Reading the Interface Between a Nanobody and a Streptomyces 3'-5' Exonuclease

The surface this nanobody covers on a Streptomyces 3'-5' exonuclease is made mostly of loops, with helices alongside. It offers glycines and prolines, exposed backbone, a few aromatic rings and charges of both signs. Every structure and binding verdict here comes from prediction rather than from experiment.

Target sequence: MSLKAVGVRVSGRSTKMRKNYRSTHEILSWSTALLVGRPFEQLADDARNETLLGYRSALHGTGPEVFGGSSESAELDALVTRVRAWLDSGIEPGDIGIGSRFNKSCDKAVERLTAAGIRAARLRGDAVSDPAAVQVGTMHAFKGLEFRCVAVVGVSGGALPYPKAVTSADVDRLQHEADLLAERCLLFVACTRARDSLYVSWWGEPSHFLVETGAVSHHDVPHRS

Starting nanobody: QVQLVESGGGLVQVGGSLRLSCVVSGSVSEGSQMGWYRQAPGKRREMVADIYGGDNTDYAGSVKGRFTISRDNAKKTSYLQMNNVKPEDTGVYYCRLLYGGEYWGQGTQVTVSS

Structure prediction before any mutation:
């Protein structure tokens, strides 16, 4: 369960004044759960007695869109559908960022988007080089960039955390914890590059980082094959 | 409880081949990631091979071209095919799973004899 409303608070001025900023705040609030490693609902409940109560109410039913594919091909097909919907709604291609953990995954996304007639290009370093193309890059390449809409794909077990990037706790417990935090930060940064809309997907087993946030419920998790 | 059990270790001659297996039991997805590490006497445990994100693989430079990691998700099993083994491949081989926690098998000994 990604978000659970305790009840929609209809606070006229607060609700209306924050529509544009609520999308950004909702994305940031949800992404904080990735960084902390706790269920988003629990974080929202803990903040109930604080100044963040308005964000919890505004986040009811409006968390990031998620999709779990039974295969990589199914995830990529869903990505095409999501990107096409953004384009059809009037979002400029250069305002759409597609982030993934690995270069090979980014290449597959470009290939699938292109095969579907959507112009897509790999980010060159950390810069948008073709405003007529959907921008595709690793999560590392997203630092310092900003998009209206972001799809973070391939958030699967074995990708986040990437085990090779995580020193074993048997070798160095402090470095192990630091490496895990760095992996959480990588996902957090990618997700927070979105100003208006965030879409997060995986195929097969989701990253445990997503499971921890409650973004993946039992009915959202693809059946094991 | 998640448990990892390695098998297939033993004595192998230089230039020979050996296949290690790691079976995962418990409620963990076999689609996550399993890696192989090894520890020679007096040395730190080091990564040997890793399979992640579908069919992506990575290898330590010292084993590239000689070792192949694979998996069978239906059997919840990872395999390390060791070909053209060298004396420096001697050590205890462990499988590792990093998903919601770090899990290790108890290890299987590989000894390369001349």
């Amino acid at each position: 369960m990604s978000l659970k409303a305790v009840g929609v608070r209809v606070s006229g001025r607060s609700t209306k004044m924050r529509k544009n900023y609520r999308s950004t705040h909702e994305i940031l609030s949800w992404s904080t759960a990735l960084l902390v490693g706790r269920p988003f609902e629990q974080l929202a409940d803990d903040a109930r007695n604080e100044t963040l109560l308005g964000y919890r109410s505004a986040l009811h039913g409006t968390g990031p869109e998620v999709f779990g594919g039974s295969s990589e091909s199914a995830e990529l097909d869903a990505l095409v559908t999501r990107v096409r919907a953004w384009l059809d709604s009037g979002i400029e291609p250069g305002d759409i960022g597609i982030g993934s953990r690995f270069n090979k995954s980014c290449d597959k996304a470009v290939e699938r988007l292109t095969a579907a007639g959507i112009r897509a290009a790999r980010l060159r370093g950390d810069a948008v080089s073709d405003p007529a193309a959907v921008q595709v890059g690793t999560m590392h390449a997203f630092k310092g960039l900003e998009f209206r809409c972001v799809a973070v794909v391939g958030v699967s077990g074995g990708a986040l955390p990437y085990p090779k990037a995580v020193t074993s706790a048997d070798v160095d417990r402090l470095q192990h914890e630091a490496d895990l935090l760095a992996e959480r930060c990588l996902l957090f940064v990618a997700c927070t590059r979105a100003r208006d809309s965030l879409y997060v997907s995986w195929w097969g087993e989701p990253s445990h980082f997503l499971v921890e946030t409650g973004a993946v419920s039992h009915h959202d998790v693809p059946h094991r094959s | 409880q998640v448990q990892l059990v390695e098998s297939g270790g033993g004595l192998v001659q230089v230039g020979g081949s050996l296949r290690l297996s790691c079976v995962v039991s418990g409620s963990v997805s076999e689609g996550s990631q399993m890696g192989w590490y090894r520890q020679a006497p007096g040395k730190r445990r080091e990564m040997v091979a890793d399979i992640y994100g579908g069919d992506n693989t990575d290898y330590a430079g010292s084993v590239k071209g000689r070792f192949t990691i694979s998996r069978d998700n239906a059997k919840k099993t990872s395999y390390l095919q060791m070909n053209n083994v060298k004396p420096e491949d001697t050590g205890v081989y462990y499988c590792r799973l990093l998903y919601g926690g770090e899990y290790w098998g108890q290890g299987t000994q590989v000894t390369v004899s001349s």

Residues are numbered sequentially along each chain, not by an antibody scheme. Replacements are always in the binder, and each variant is built on and compared with the current lead, initially the starting nanobody.

1. Problem: Binder Gln33, in CDR1, rests against target Gly158 and Pro163. Is predicted binding better after Gln33Ile, or not? Solution: Not. It is far worse, and the variant cannot be placed reliably on the target. A branched, nonpolar side chain may suit this stretch of loop less well than a flexible amide.

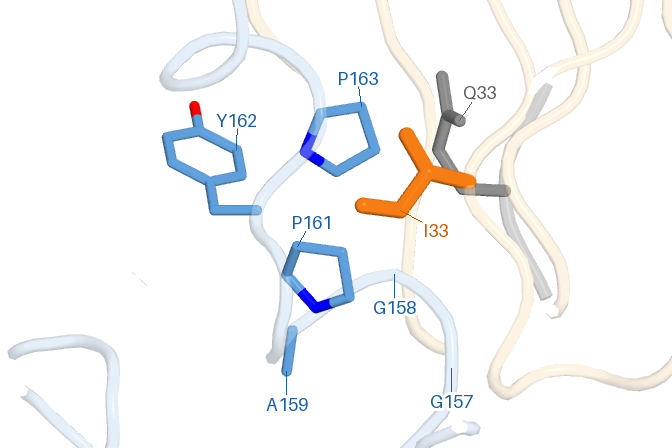
Gln33Ile on the earlier pose near target Gly158 and Pro163, with the old side chain gray, the new one orange and target residues blue. The close-ups each come from a single predicted structure, whose polar contacts are dashed; the description keeps to bonds found in a majority of the models.

2. Problem: Binder Glu30, in CDR1, forms a salt bridge with target Arg224. Weaker or stronger: the binder with Glu30Asn? Solution: Stronger, by prediction, and this becomes the current lead. Asn30 gives up the bridge and only grazes target Glu205. Removing a negative charge near that glutamate probably outweighs the loss.

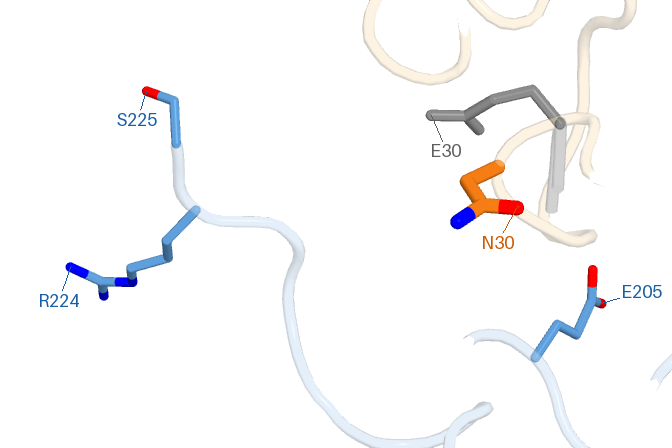
Glu30Asn with target Glu205, Arg224 and Ser225.

3. Problem: Binder Gln33 now lies against target Gly157 and Gly158, while Arg96, in CDR3, hydrogen-bonds to the backbone of target Pro163 and Val166. Would Gln33Leu + Arg96Pro disrupt binding? Solution: Yes, modelled binding is badly disrupted, and no dependable complex emerges. Proline cannot donate arginine's hydrogen bonds and leucine lacks glutamine's amide, so either could be responsible.

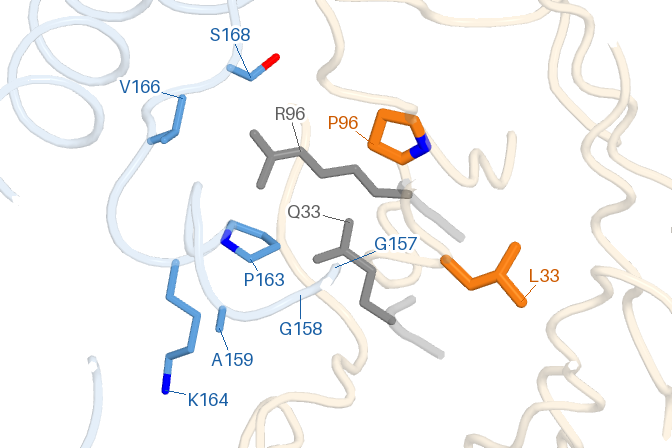
Gln33Leu + Arg96Pro with target Gly157, Gly158, Pro163 and Val166.

4. Problem: Binder Ser29, in CDR1, sits against target Glu205 and hydrogen-bonds to it. If the budget covers only variants that improve binding, does Ser29Arg qualify? Solution: It does not; predicted binding drops sharply. The binder's position becomes uncertain. Although its charge complements glutamate, arginine may be too long to replace serine's close contact.

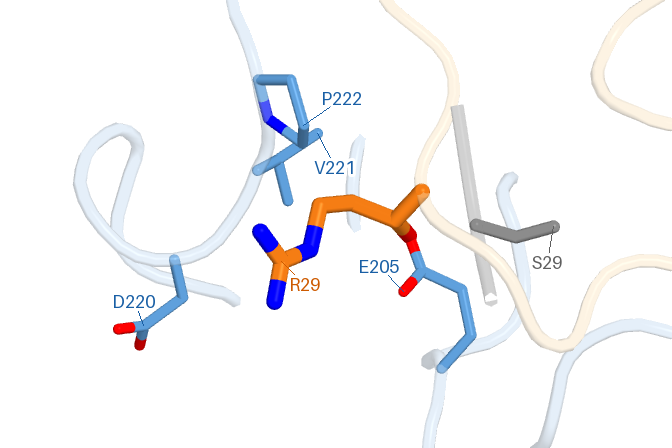
Ser29Arg with target Glu205, Asp220, Val221 and Pro222.

5. Problem: Binder Arg96 holds the target backbone at Pro163 and Val166. Is there any binding penalty from Arg96Phe? Solution: Yes, a large predicted penalty, with no convincing docking. A phenyl ring offers no donors to backbone carbonyls, which suggests that bulk cannot substitute for arginine's hydrogen bonds.

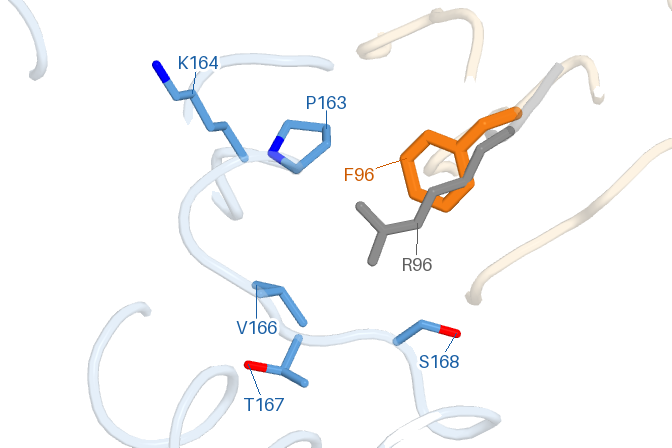
Arg96Phe on the earlier pose, near target Pro163 and Val166.

6. Problem: In CDR3, Arg96 bonds to that same backbone, while Tyr99 lies against target Gly157, Glu205, Ser207 and His208 and hydrogen-bonds to the backbone of target Pro206. Does Arg96Tyr + Tyr99Gln disrupt association? Solution: Yes, computed association is severely disrupted, leaving no trustworthy arrangement. Two sets of contacts are put at risk together, and their effects cannot be separated.

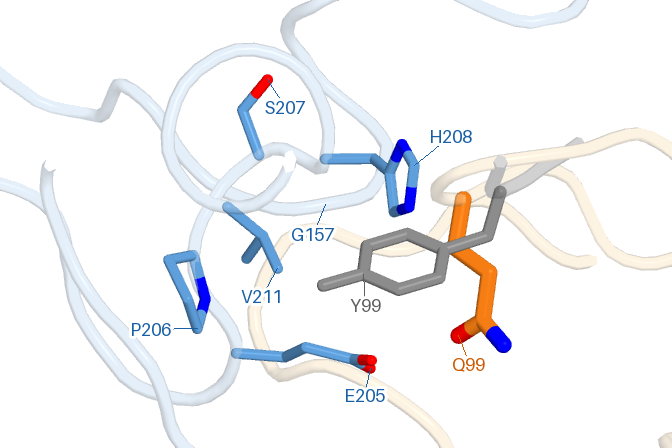
Tyr99Gln on the earlier pose, near target Glu205, Pro206 and His208.

7. Problem: Binder Val28, in CDR1, brushes target Glu205, and Gly100, in CDR3, brushes target His208. Is binding better after Val28Thr + Gly100Ala, or not? Solution: Better, the prediction says, and both replacements join Glu30Asn in the current lead. Thr28 still only brushes Glu205, but Ala100 settles against His208, and binder framework Trp104 gains a hydrogen bond to target Ser168. The added methyl plausibly fills a small gap, although neither replacement is tested alone.

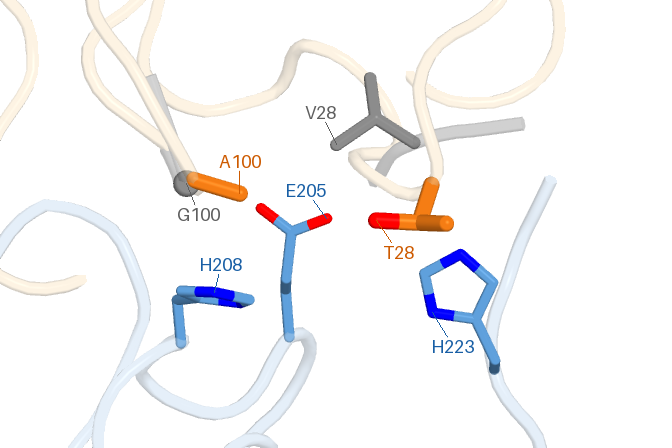
Val28Thr + Gly100Ala with target Glu205, His208 and His223.

8. Problem: Binder Asn30 now hydrogen-bonds through its backbone to target Glu205, and Asn56, in CDR2, just reaches target Lys104 and Lys108. Is binding weaker or stronger with Asn30Asp + Asn56Trp? Solution: Much weaker, as modelled, and without a reliable placement. Aspartate returns negative charge near Glu205, while tryptophan adds considerable bulk near the lysines; either may hurt.

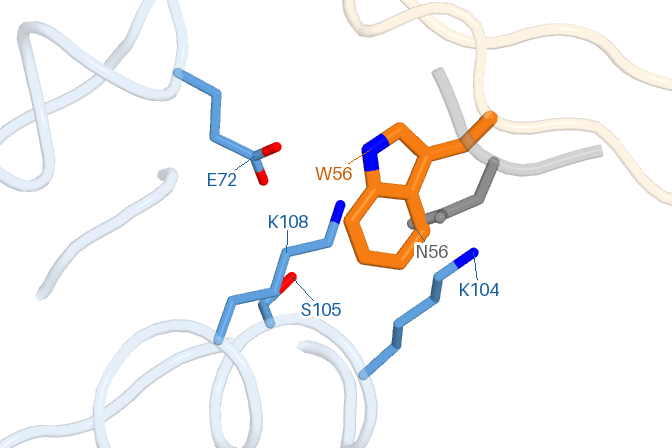
Asn56Trp on the earlier pose, near target Lys104 and Lys108.

9. Problem: Binder Gly53, in CDR2, lightly contacts target Phe102, Gly158, Ala159 and Trp203. Binder Tyr99 meets target Gly157, Glu205, His208 and the Pro206 backbone. Would Gly53Asn + Tyr99Leu disrupt binding? Solution: Yes, predicted binding suffers greatly. Asn53 skims target Ser156, Gly157 and Trp203, and Leu99 keeps only His208. Contacts shift elsewhere too: binder Ser32 gains a hydrogen bond to target Glu205 as binder Asn30 loses its own, and binder Tyr52 and Asp55 leave target Phe102 and Trp203, respectively. Losing tyrosine's ring and hydroxyl, or crowding CDR2, could explain the decline.

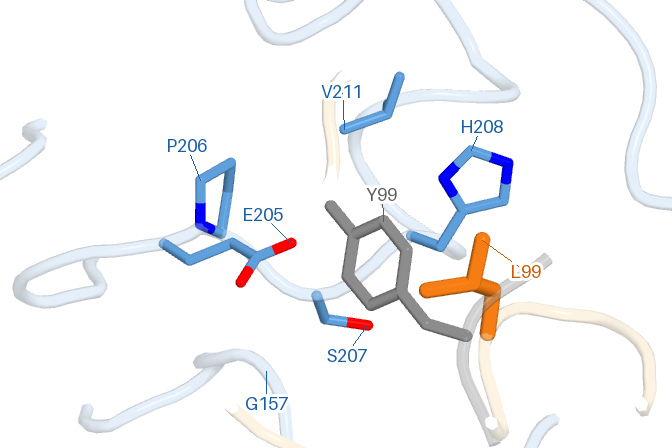
Tyr99Leu with target Gly157, Glu205, Pro206 and His208.

10. Problem: Binder Gly53 sits near target Gly158 and Trp203, and binder Arg96 bonds to target Pro163 and Val166. Does Gly53Arg + Arg96Gly qualify for a budget reserved for improved binders? Solution: It does not; expected binding falls steeply, with no credible complex. The pair removes the hydrogen-bonding side chain at 96 and adds a large one where space may be scarce.

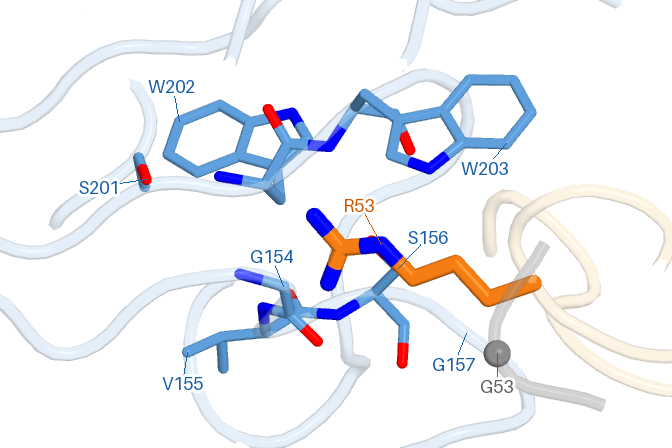
Gly53Arg on the earlier pose, near target Ser156, Gly157 and Trp203.

11. Problem: Binder Asp58, in CDR2, makes a salt bridge with target Lys164. Does Asp58Leu carry any binding penalty? Solution: Yes, the computed penalty is heavy, and the docking becomes uncertain. Leucine has a roughly similar shape but cannot pair with lysine's charge, which is the likely cost.

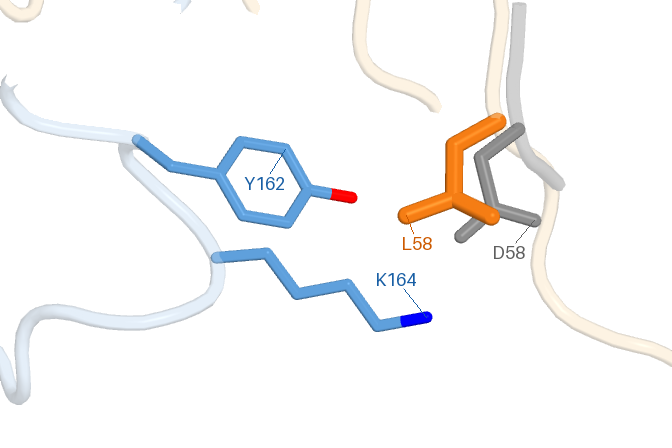
Asp58Leu on the earlier pose, near target Tyr162 and Lys164.

12. Problem: Asp58Asn puts a neutral amide in place of the same carboxylate facing target Lys164. Does it disrupt association? Solution: Yes, predicted association is strongly disrupted, again without a dependable structure. Asparagine preserves size and polarity, so this result and the leucine result together point to the negative charge itself.

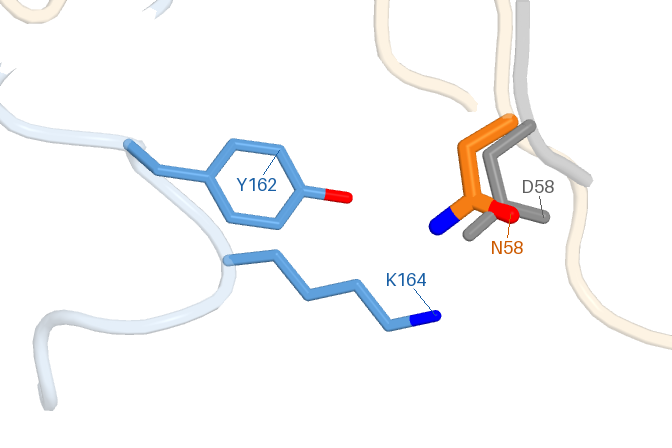
Asp58Asn on the earlier pose, beside target Tyr162 and Lys164.

13. Problem: Binder Gly54, in CDR2, makes glancing contact with target Trp203. Is binding better after Gly54Thr, or not? Solution: Not. It is predicted to be worse, though less so than in the preceding losses. Thr54 presses against Trp203 and binder Ser32 gains a hydrogen bond to target Glu205, but binder Asp55 loses its own contact with that tryptophan. The new packing seems to displace a more useful arrangement.

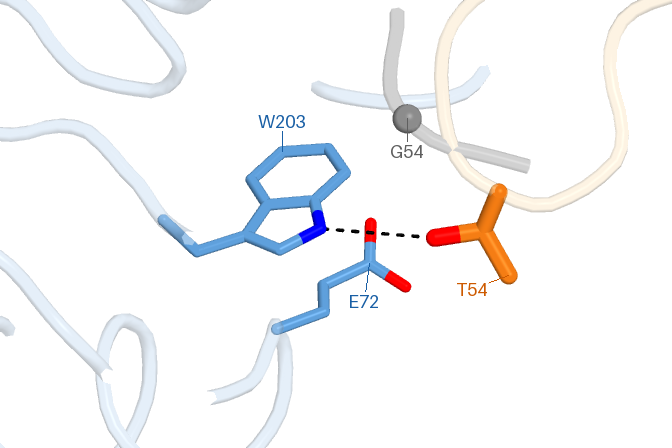
Gly54Thr with target Glu72 and Trp203.

14. Problem: The backbone of binder Asn30 bonds to target Glu205, and binder Tyr99 contacts target Gly157, Glu205, Pro206 and His208. Weaker or stronger: the binder with Asn30Asp + Tyr99Trp? Solution: Far weaker, by prediction. Trp99 hydrogen-bonds to Glu205, the Pro206 backbone and, through its own backbone, His208. Yet it leaves Gly157, Asp30 sets a like charge beside Glu205, and binder Asp55 comes away from target Trp203. Repulsion would fit the earlier results at position 30, but tryptophan may share the blame.

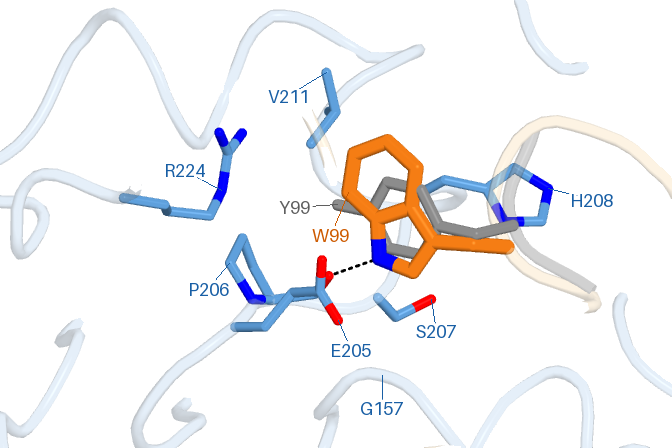
Tyr99Trp with target Gly157, Glu205, Pro206 and His208.

15. Problem: Binder Tyr52, in CDR2, nestles against target Phe102 and Tyr162. Any binding penalty from Tyr52Asn? Solution: Yes, a large modelled penalty. The binder docks differently, with Asn52 against target His140 and its backbone hydrogen-bonded to target Arg101. A small amide probably cannot sustain the aromatic cluster that helps orient the binder.

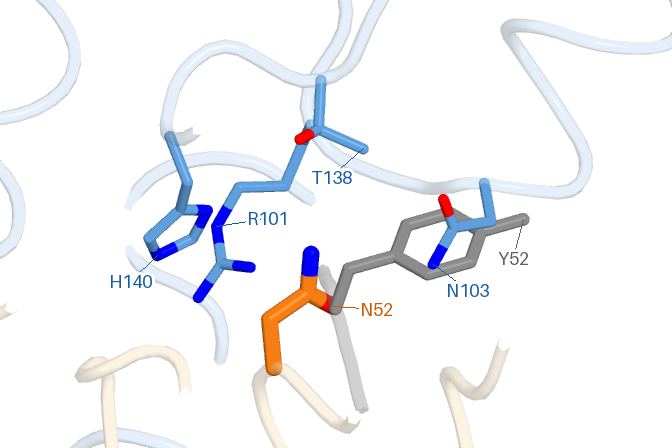
Tyr52Asn near target Arg101 and His140, with the old binder laid onto the new pose.

16. Problem: Binder Ser32, in CDR1, grazes target Glu205, and binder Asp58 pairs with target Lys164. With funds only for improvements, does Ser32Lys + Asp58Gln qualify? Solution: It does not; predicted binding goes far down. The binder adopts another orientation, where Lys32 forms a salt bridge with target Glu65 and Gln58 hydrogen-bonds to target Ser70. Losing the charge at 58 is a plausible cause, though Lys32 may contribute.

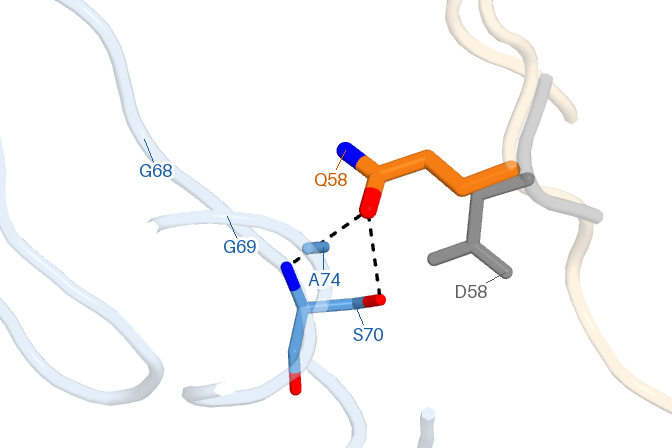
Asp58Gln near target Gly69 and Ser70, with the old binder laid onto the new pose.

17. Problem: Binder Tyr99 spans target Gly157, Glu205 and His208 and bonds to the target's Pro206 backbone. Is there a binding penalty from Tyr99Ser? Solution: Yes, a severe one is predicted, and no clear binding mode remains. Serine keeps a hydroxyl but presumably lacks the reach and packing surface that the ring provides.

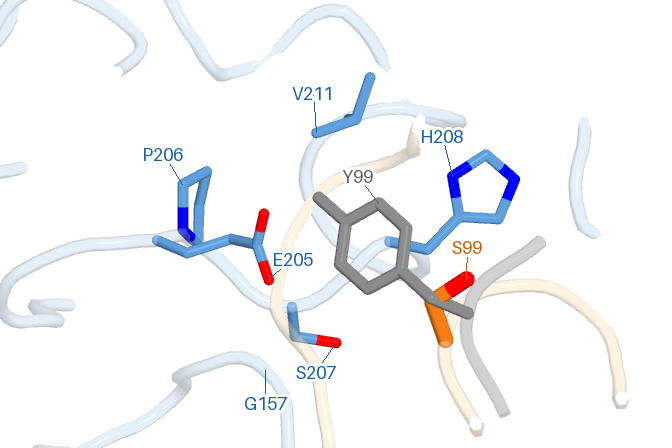
Tyr99Ser on the earlier pose, near target Gly157, Pro206 and His208.

18. Problem: Binder Glu102, in CDR3, lies against target Ser168 and His176 and hydrogen-bonds to that serine and the backbone of target Ala169. Does Glu102Ser disrupt association? Solution: Yes, computed association is greatly weakened, and the binder has no secure placement. Serine is probably too short to make the carboxylate's hydrogen bonds.

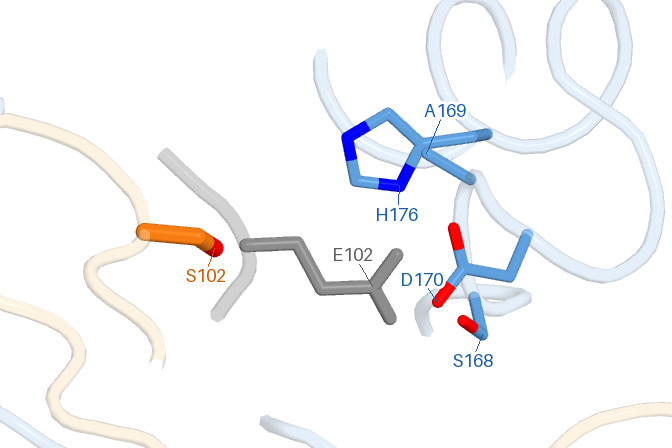
Glu102Ser with target Ser168, Ala169 and His176.

The best design overall carries Val28Thr + Glu30Asn + Gly100Ala. It is predicted to bind far better than the starting nanobody, and its interface is modelled with confidence.

Final sequence: QVQLVESGGGLVQVGGSLRLSCVVSGSTSNGSQMGWYRQAPGKRREMVADIYGGDNTDYAGSVKGRFTISRDNAKKTSYLQMNNVKPEDTGVYYCRLLYAGEYWGQGTQVTVSS

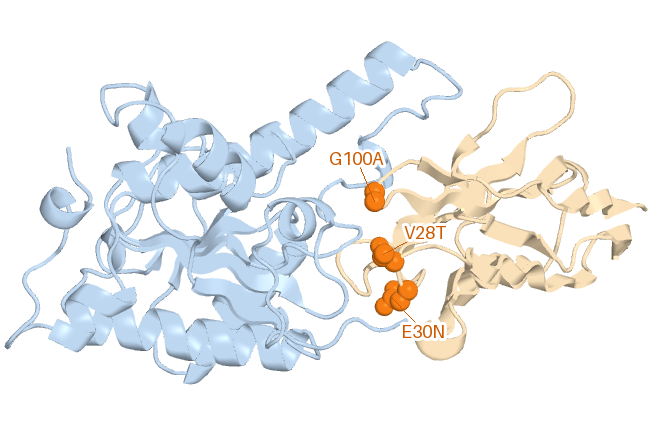
The final complex, with the target pale blue, the binder pale orange and the side chains that differ from the start as orange spheres.

The predictions favor a binder anchored through CDR3 and CDR2. In CDR3 they favor Arg96 to donate hydrogen bonds to the target backbone at Pro163 and Val166, Tyr99 to cover target Gly157, Glu205 and His208 while reaching Pro206, and a long acidic side chain at 102 for target Ser168 and Ala169. In CDR2 they favor an aromatic ring at 52 against target Phe102 and Tyr162, and aspartate at 58 opposite target Lys164. Binder Arg45, Met47 and Leu98 also make contacts, but their importance is untested.

Around target Glu205, the predictions favor small, neutral, polar binder residues, namely Ser29 and Asn30. They also favor keeping Gln33 beside target Gly157 and Gly158, and they support binder Thr28 and Ala100 as a pair. They argue against an acid at binder position 30, arginine at 29, aliphatic side chains at 33, a neutral residue at 58, and enlarging Gly54 or, less certainly, Gly53. New contacts that come at the expense of established ones usually leave predicted binding weaker.